# Reshaping an antibody Fv against a Bacillales NUDIX hydrolase

The target is a NUDIX hydrolase from Bacillales, possibly one domain of it.

Target sequence: MIMPTHIVAVGGIVEDHQGNILLVKTKDGGWVFPGGQVEVGENLTDALFREIEEESGIEVKVSHLIGIYSNTGIHKWYDGVTDVPTKVMLDFVCQPLGGELSVSDETTDSR

Starting antibody, heavy and light variable domains, each numbered sequentially: VH: QVQLLQSGAELVRPGSSVKISCKASGYTFIFFYIHWVKQRPGQGLEWIGQIYPRKDKIHYNGNFRDKATLTADKSSSTAYMHLSSLTSEDSAVYFCARGQYSEGGLSYWGQGTLVTVSA VL: DIQMTQSPASLSVSVGETVTITCRASENINNYLIWYQQKQGKSPQLLVYAADELADGVPSRFSGSGSGTQYSLKINSLQSEDFGSYYCQHWKKKPYTFGAGTKLEIK

Structure prediction before any mutation:
């Protein structure tokens, strides 16, 4: 028996007191809000803090939920064969609390 | 409830080393930085460094890079700080601490470990 | 490294008075400023983060303010349980250095 699986992902809108919005550039191109997958045993907001810090160097307080989304289409991993599980995505407003911009393996630039 | 329980007081001689433990409970250990802070008697606080147990990501205050070594044991949910080549200047209370993501800064502190280096 | 200059080093005041403790950073720290209280023989306790946000459970007589390089902690109507040492810490970039502390003594 195969247990059902879903990917849970979180994303964040981080606005500083000057109105600047944090975006990160993916290796596949494009600028996106920071975020990523929630690991087993990890709280949603803890995961969002971790992903934002890893991708940008910015430490945040997670404020409130903006929305919950899902993708339901059938997608293939970059190998062209493996099915990607359905993703549940949760987006939050975040307040920056510290840190200095840096670049992670999943990003090539931050602002 | 989040708790950080530190090992007991140490009385040691100059030139020796000591390893302080910080046992975490009440949360999932690997997902939070553990910070270490020094306080000499009657003096202020010094940030030593931090470790992220999930990835063994470590940052040191440069003043402590040749003094302190931070490690973490995921299976026991315990962070360690090893202090080497002890001198009287290393006599202090050492704290481990953790932030929480609903607030900035260090919300949870261990009880402190007194290290006394006596000639 | 960013240096934090905290003043005064000590203060002797009466219950009911208002006190202000200041902290100056050697460079702009973007309001990434934290205040702690430490009672004798105890671990530090978080009071304020992000310069002006009170930590959970902190009485409203405490308030933080400031921007750029200049920050203050204000204690209105001082209570007997407020004596101890107070420390600022920046959270702008590693190392996260502390101010030297202010010892608050009751007259």
């Amino acid at each position: 028996m195969i247990m059902p699986t879903h990917i849970v992902a979180v994303g964040g809108i981080v606005e500083d007191h000057q109105g600047n919005i944090l975006l990160v550039k993916t290796k596949d191109g494009g600028w996106v809000f920071p975020g990523g997958q929630v690991e087993v045993g990890e709280n949603l907001t803890d995961a969002l803090f971790r992903e934002i810090e890893e991708e940008s160097g910015i430490e945040v307080k997670v404020s409130h939920l903006i929305g919950i989304y899902s993708n339901t289409g059938i997608h293939k991993w970059y190998d062209g064969v493996t099915d990607v599980p359905t993703k549940v995505m949760l987006d939050f407003v975040c307040q920056p609390l510290g840190g200095e911009l840096s670049v992670s393996d999943e990003t090539t630039d931050s602002r | 409830q989040v708790q950080l329980l530190q090992s007991g007081a140490e009385l040691v001689r100059p030139g020796s080393s000591v390893k302080i433990s910080c046992k975490a409970s009440g949360y999932t250990f690997i997902f939070f930085y553990i910070h270490w802070v020094k306080q000499r008697p009657g003096q202020g606080l010094e940030w030593i460094g931090q470790i992220y147990p999930r990835k063994d990501k470590i940052h040191y205050n440069g003043n402590f890079r040749d003094k302190a070594t931070l490690t973490a044991d995921k299976s026991s949910s315990t962070a360690y700080m090893h202090l080497s080549s002890l001198t009287s200047e290393d006599s202090a209370v050492y704290f481990c601490a953790r932030g929480q993501y609903s607030e900035g800064g260090l919300s949870y502190w261990g009880q402190g470990t007194l290290v006394t280096v006596s000639a | 490294d960013i240096q934090m200059t905290q003043s005064p080093a000590s203060l002797s005041v009466s219950v009911g008075e208002t006190v202000t403790i200041t902290c100056r950073a050697s460079e702009n720290i973007n309001n990434y400023l934290i205040w702690y209280q430490q009672k004798q023989g105890k671990s530090p306790q978080l009071l304020v983060y992000a310069a002006d946000e009170l930590a959970d459970g902190v009485p409203s007589r405490f308030s933080g303010s400031g921007s750029g390089t200049q920050y203050s902690l204000k204690i209105n109507s001082l209570q007997s349980e407020d004596f101890g040492s107070y420390y600022c810490q920046h959270w702008k970039k590693k190392p996260y250095t502390f101010g030297a502390g202010t010892k608050l003594e009751i007259k």

The structures and binding effects described here were all computed from models, not measured, and should be read as predictions.

## Heavy F31W

F31, in CDR-H1 of the heavy chain, lay against target E39 and E42, two acidic loop residues. The substitution exchanged one aromatic side chain for a larger one. With F31W in place, the binder appeared, by prediction, to underperform the parent sequence, which was kept. W31 could not be placed with confidence, so the contacts do not explain the result.

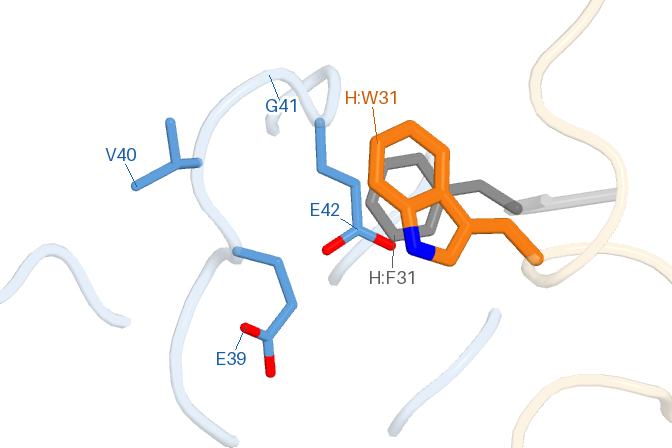
Heavy F31W beside target E39, V40, G41 and E42, with the old side chain in gray, the new one in orange and the target in blue. The close-ups each come from a single predicted structure, whose polar contacts are dashed; the text follows the consensus of the predictions, so the two can differ.

## Light Y32F and light W91R

Both substitutions were in the light chain. Y32, in CDR-L1, covered target P96, L97 and G98. W91, in CDR-L3, hydrogen-bonded to target E59, lay against E59 and G98, and paired backbone to backbone with G99. Carrying Y32F and W91R, the binder was predicted to bind better than the parent sequence, and it became the new parent. F32 kept all three of its neighbors without the hydroxyl. R91 held the backbone pairing and formed a salt bridge with E59. Matching that acid with a positive charge probably helped, though the two changes were not tested apart.

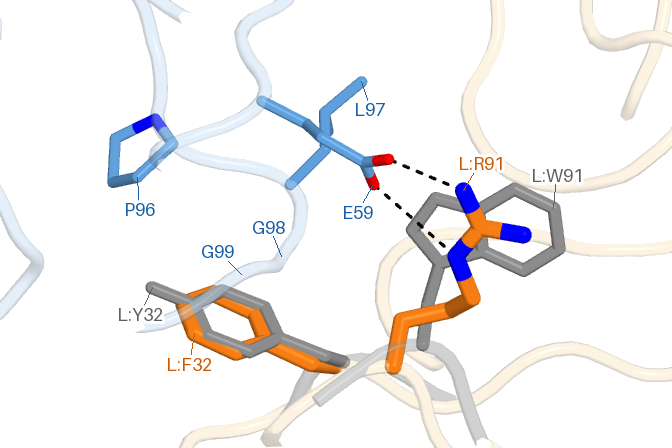
Light Y32F and W91R, with target E59, P96, L97, G98 and G99.

## Heavy F31R and heavy Y101H

Heavy F31 now touched target R50 as well as E39 and E42. Heavy Y101, in CDR-H3, rested on D46 and F49 of a target helix. Engagement of the target by the variant carrying F31R and Y101H was predicted to intensify, and both substitutions were carried forward. R31 formed a salt bridge with E39, and its side chain hydrogen-bonded to the backbone of V40. H101 stayed on D46 and F49 and added a hydrogen bond to D46. The new polar and charged contacts with acidic residues are a likely reason, but the gain belongs to the pair.

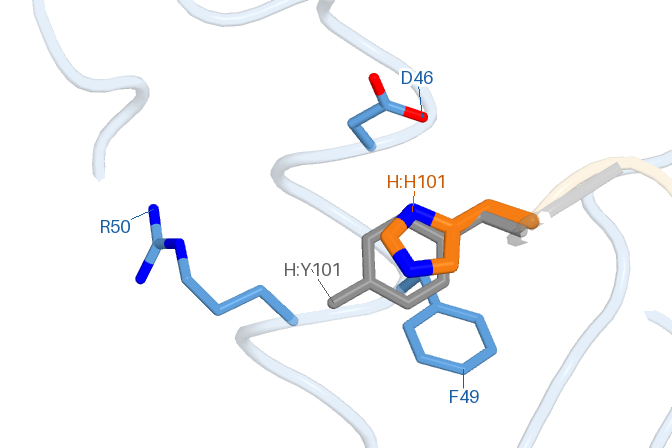
Heavy Y101H near target D46, F49 and R50.

## Heavy Y33L and heavy R54L

Heavy Y33, in CDR-H1, hydrogen-bonded to and lay against target E53. Heavy R54, in CDR-H2, formed salt bridges with target E39 and E54, despite sitting near the like-charged R50. The predicted affinity of the Y33L and R54L variant, set against the parent sequence, came out far behind, and the parent stayed. L33 had no lasting contact, and L54 only grazed E39, E42 and R50. Leucine can neither pair with acids nor hydrogen-bond through its side chain, which probably accounts for much of the loss.

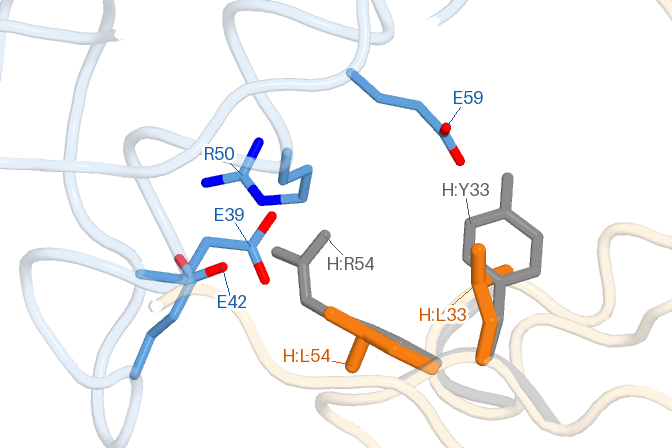
Heavy R54L and Y33L, with target E39, E42, R50 and E59.

## Heavy F32L and light F32L

These substitutions shared a number but sat on different chains. Heavy F32, in CDR-H1, made only slight contact with target D46, while light F32 covered target P96, L97 and G98. The computed effect on affinity of the two leucines together was detrimental, and neither was kept. Heavy L32 had no steady contact, and light L32 no longer reached P96. Heavy R54 also lost its salt bridge with E39, and heavy H101 its hydrogen bond to D46. Losing the flat aromatic ring in the light chain may have weakened cover of the target strand, but the pair was not separated.

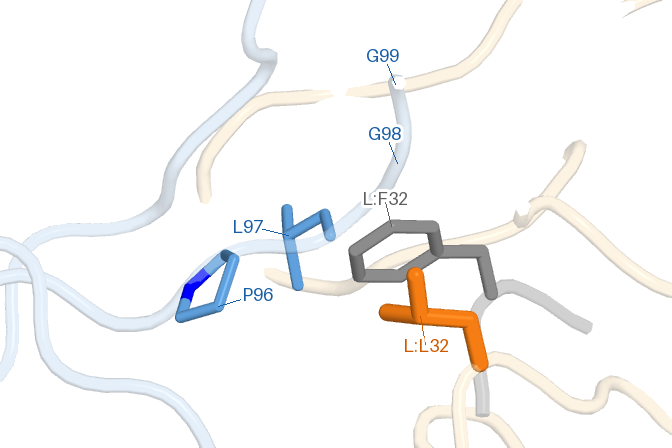
Light F32L against target P96, L97, G98 and G99.

## Heavy Y33L, heavy R54Q, heavy S102D and light K93I

Heavy Y33 and R54 held the acidic contacts already described. Heavy S102, in CDR-H3, brushed target K61, and light K93, in CDR-L3, lay against target E100. With all four substitutions made, the complex was expected to form less readily than the parent's, which remained in place. L33 again found no steady contact, Q54 merely grazed E39 and R50, and I93 grazed E100. D102 did gain contact with F49 and a side-chain hydrogen bond to the backbone of V62. Three positions facing acids had lost a charge or a polar group, which plausibly outweighed that gain.

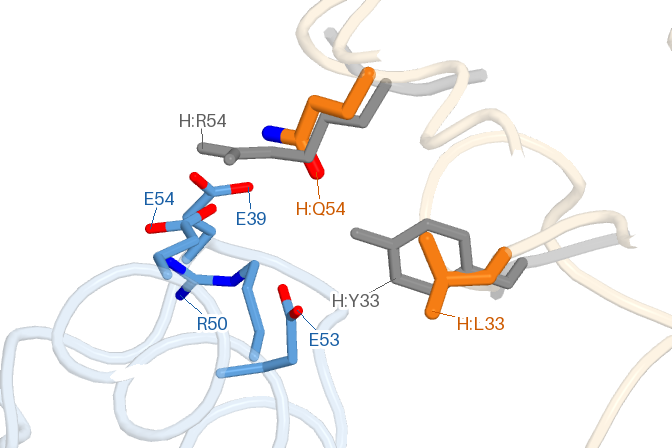
Heavy R54Q and Y33L, with target E39, R50, E53 and E54.

## Heavy H101Y and light R91K

Heavy H101 hydrogen-bonded to target D46 and lay on D46 and F49. Light R91 had its salt bridge with E59 and backbone pairing with G99. With H101Y and R91K in place, the binder appeared, by prediction, to underperform the parent sequence, which was retained. Y101 lay on F49 and R50 but left D46, while K91 kept both of its predecessor's interactions. Light Y49, a framework residue, lost its hydrogen bond to target K61. With so much contact preserved, the model offers no clear reason for the drop.

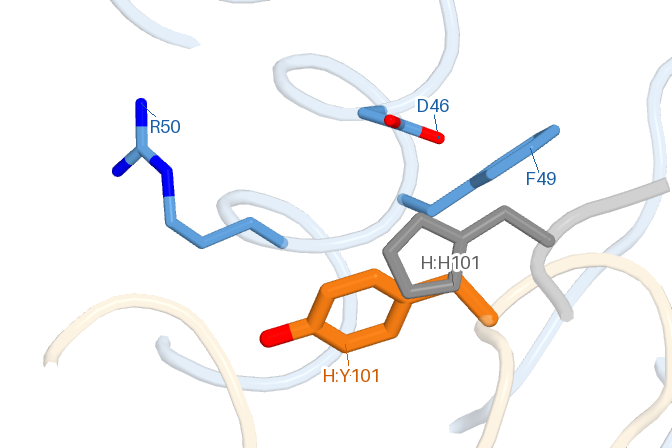
Heavy H101Y near target D46, F49 and R50.

## Heavy H101A, light N31S, light R91K and light Y96R

Heavy H101 and light R91 had the same roles as before. Light N31, in CDR-L1, had no steady contact, and light Y96, in CDR-L3, just grazed target E59. Carrying these four substitutions, the binder was predicted to bind worse than the parent sequence, which was kept. A101 touched only F49, S31 touched nothing steadily, and K91 and R96 both formed salt bridges with E59. A second positive charge on an acid already paired apparently did not make up for the other changes, perhaps including the small side chain at 101.

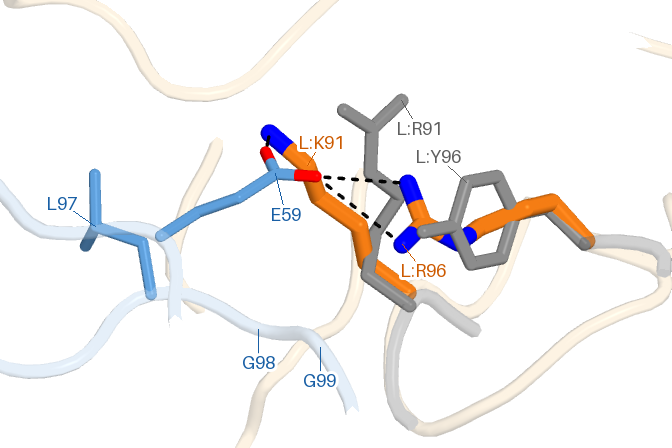
Light R91K and Y96R around target E59, L97, G98 and G99.

## Heavy G99R

G99, in CDR-H3 of the heavy chain, had no steady contact with the target. Engagement of the target by the G99R variant was predicted to intensify, and R99 was carried forward. The new side chain formed salt bridges with target E53 and E59, lay against F49 and E59, and hydrogen-bonded to the backbone of V60. Heavy Y33 and K57 lost polar contacts with E53, so there was a cost. As the only substitution, G99R can take the credit: a long, positive side chain probably suited this pair of acids.

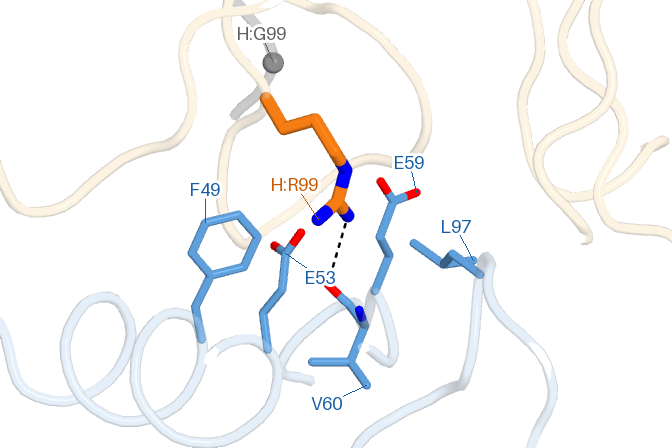
Heavy G99R among target F49, E53, E59, V60 and L97.

## Heavy R31W, heavy H101Y, heavy S102G and heavy E103R

Heavy R31 formed salt bridges with target E39 and E42 but sat near R50, a like charge. Heavy H101 hydrogen-bonded to target T45 and D46 and touched F49. S102 grazed K61, and E103, also in CDR-H3, grazed L97. The predicted affinity of the variant with all four substitutions came out ahead of the parent sequence, and it became the new parent. W31 lay across E39, G41, E42 and R50, and Y101 across D46, F49 and R50. G102 and R103 made only glancing contacts. Broad aromatic surfaces without a charge facing R50 may have helped, but no single substitution can be credited.

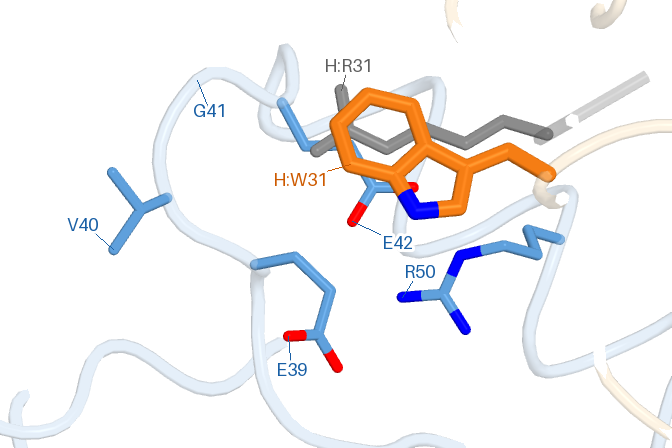
Heavy R31W over target E39, V40, G41, E42 and R50.

## Heavy Y101F

Heavy Y101 lay on target D46, F49 and R50, and this substitution removed only its hydroxyl. No effect on affinity was expected from Y101F, and the parent sequence was left as it was. F101 touched the same three residues, although light K92 lost a backbone hydrogen bond with G99. The ring, rather than the hydroxyl, seems to do the work here.

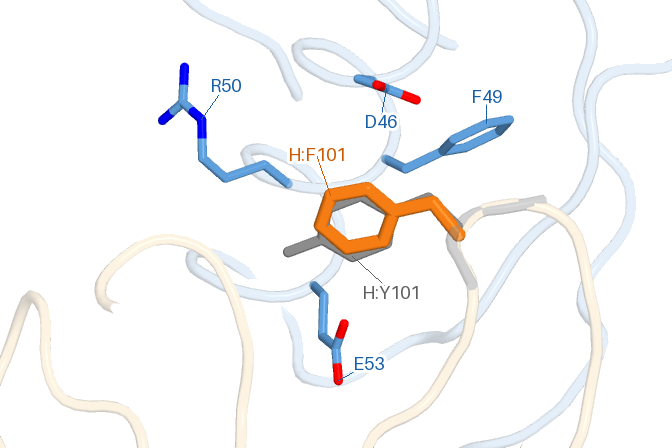
Heavy Y101F beside target D46, F49, R50 and E53.

## Heavy R99T and light R91W

Heavy R99 formed salt bridges with target E53 and E59, and light R91 formed one with E59. After R99T and R91W, the complex was expected to form far less readily, and the parent was retained. T99 had no steady contact. W91 hydrogen-bonded to E59 and kept its backbone pairing with G99, but heavy K55 lost its salt bridge with E54. Removing two positive charges from an acidic patch is the likely problem, though their shares cannot be divided.

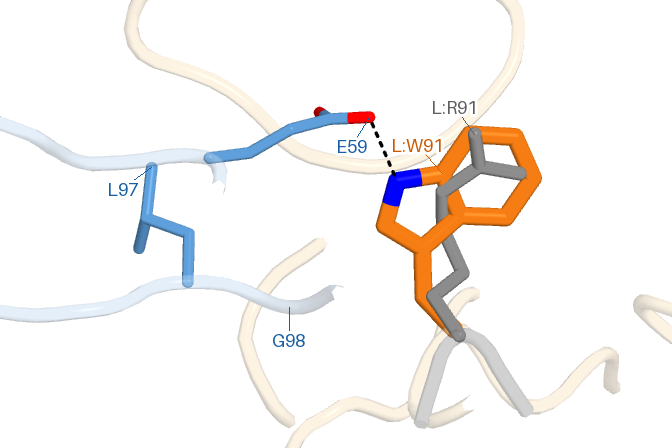
Light R91W near target E59, L97 and G98.

## Light Y49W

Light Y49, in the framework, lay against target L97. With Y49W in place, the binder appeared, by prediction, to match the parent sequence, which was not replaced. W49 kept the contact with L97, so either aromatic ring probably suits this nonpolar neighbor.

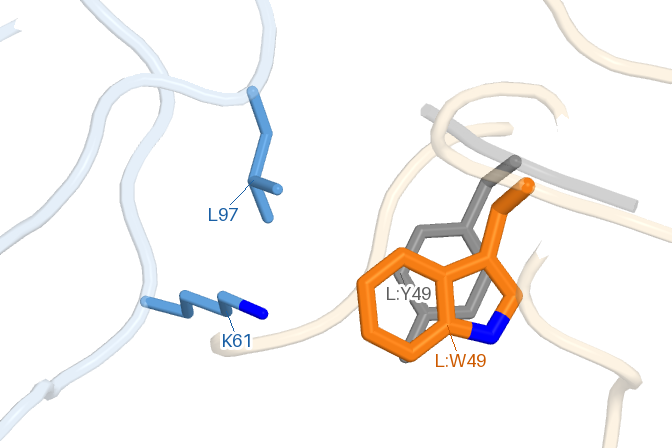
Light Y49W with target K61 and L97.

## Heavy Y52D, light Y49N, light E53Y and light R91K

Heavy Y52, in CDR-H2, hydrogen-bonded to target E54 and lay against it. Light Y49 covered L97, light E53, in CDR-L2, formed a salt bridge with target K61, and light R91 held E59. Carrying all four substitutions, the binder was predicted to bind far worse than the parent sequence, which stayed. None of the new side chains could be placed confidently. D52 would bring a negative charge toward acidic E54, a plausible contributor, but the combination hides each share.

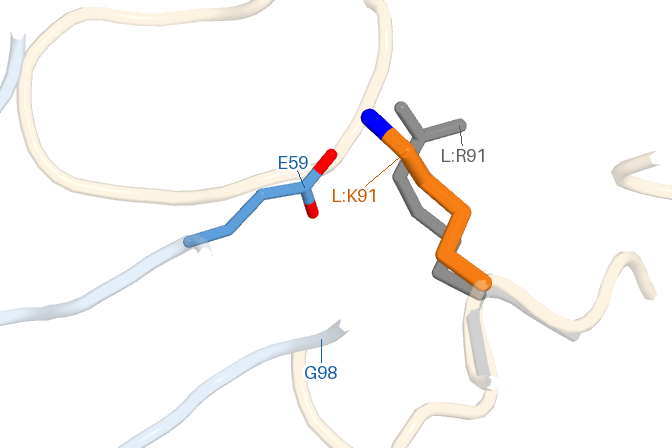
Light R91K with target E59 and G98.

## Heavy G102R and light F32M

Heavy G102 grazed target F49, V60, K61 and L97, while light F32 covered P96, L97 and G98. Engagement of the target by the G102R and F32M variant was predicted to wane, and the parent was kept. M32 retained those contacts and added G99, while R102 still only grazed the target. Light Y49 lost its contact with L97. An arginine close to the like-charged K61 may have been unfavorable.

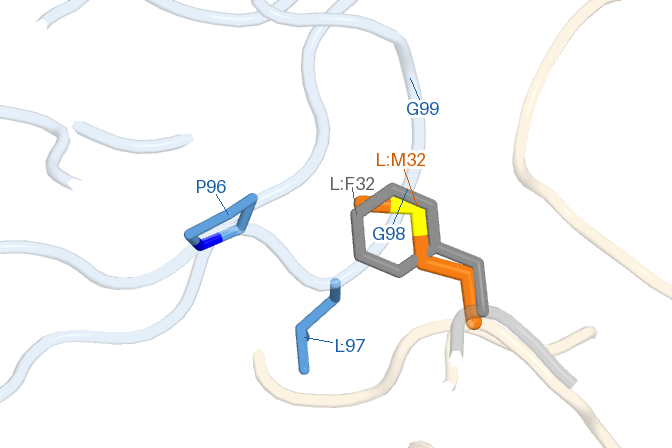
Light F32M beside target P96, L97, G98 and G99.

## Heavy W31Y and light K92S

Heavy W31 spanned target E39, G41, E42 and R50. Light K92, in CDR-L3, paired through its backbone with G99 and E100. The predicted affinity of the W31Y and K92S variant came out even with the parent sequence, which was left unchanged. Y31 gave up only G41, and S92 kept the backbone bond to E100. An aromatic ring remained at 31, and a backbone bond depends less on which side chain is present, which may explain the small effect.

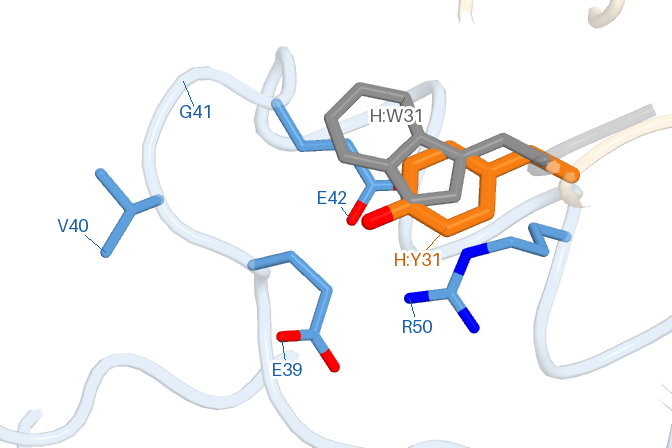
Heavy W31Y near target E39, V40, G41, E42 and R50.

## Heavy Y101D and light F32N

Heavy Y101 lay on target D46, F49 and R50, and light F32 on P96, L97 and G98. The computed effect on affinity of Y101D with F32N was strongly detrimental, and the parent stayed. Neither new side chain had a confident position. Both aromatic rings were gone, and D101 would put a negative charge near D46, so losses on both sides of the interface are plausible.

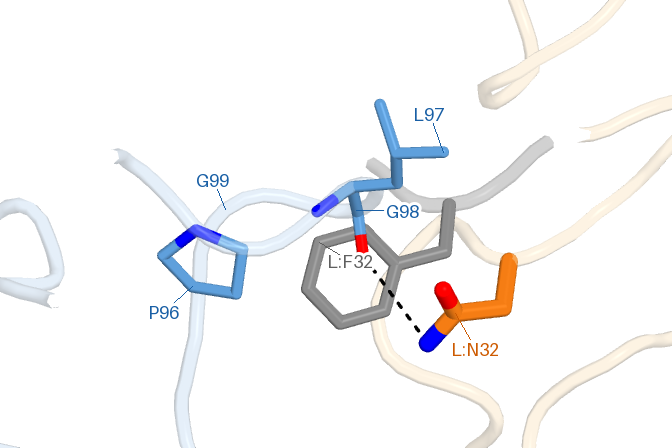
Light F32N with target P96, L97, G98 and G99.

## The resulting design

The best design overall was the variant that introduced heavy R31W, H101Y, S102G and E103R, built on the earlier G99R, Y32F and W91R. It was predicted to bind far better than the starting antibody. Heavy 101 had returned to its original tyrosine.

Final sequence: VH: QVQLLQSGAELVRPGSSVKISCKASGYTFIWFYIHWVKQRPGQGLEWIGQIYPRKDKIHYNGNFRDKATLTADKSSSTAYMHLSSLTSEDSAVYFCARRQYGRGGLSYWGQGTLVTVSA VL: DIQMTQSPASLSVSVGETVTITCRASENINNFLIWYQQKQGKSPQLLVYAADELADGVPSRFSGSGSGTQYSLKINSLQSEDFGSYYCQHRKKKPYTFGAGTKLEIK

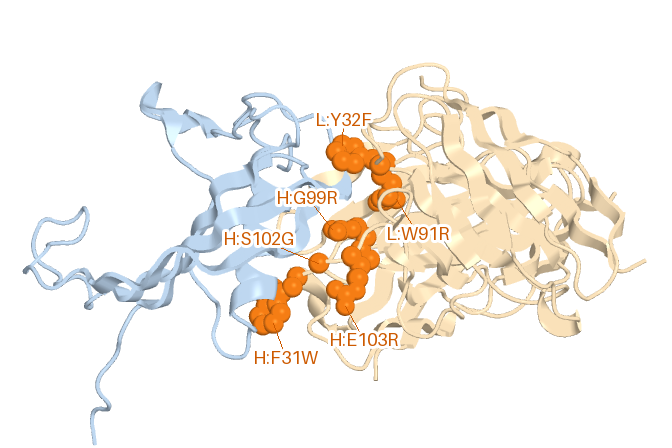
The whole final complex, with the target in pale blue, the binder in pale orange and the side chains that differ from the start as orange spheres.

## What this target wants from a binder

The predictions favor positive charge against the target's acidic surface. Heavy R99 has the clearest support, since it helped as a lone substitution, reaching E53 and E59. Light R91 also pairs with E59. Lysine there kept the salt bridge, but appeared only in combinations that fared worse, so its own effect is unknown. Heavy R54 and K55 face E39 and E54, and both leucine and glutamine at 54 accompanied losses.

Aromatic rings are favored elsewhere. Heavy 101 suits tyrosine or phenylalanine over D46, F49 and R50; histidine served in an earlier background, while alanine and aspartate came with losses. Light 32 suits phenylalanine over P96, L97 and G98; leucine, methionine and asparagine all appeared in weaker combinations. Light 49 accepts tyrosine or tryptophan against L97. Heavy Y33 and Y52, facing E53 and E54, are best left alone. Heavy 31 depends on its surroundings: tryptophan was unfavorable in the starting design, yet part of the best one, where tyrosine did about as well.

The predictions advise against negative charge near D46 or E54, against trading the charged or aromatic contacts for small or aliphatic side chains, and, more tentatively, against added positive charge near K61.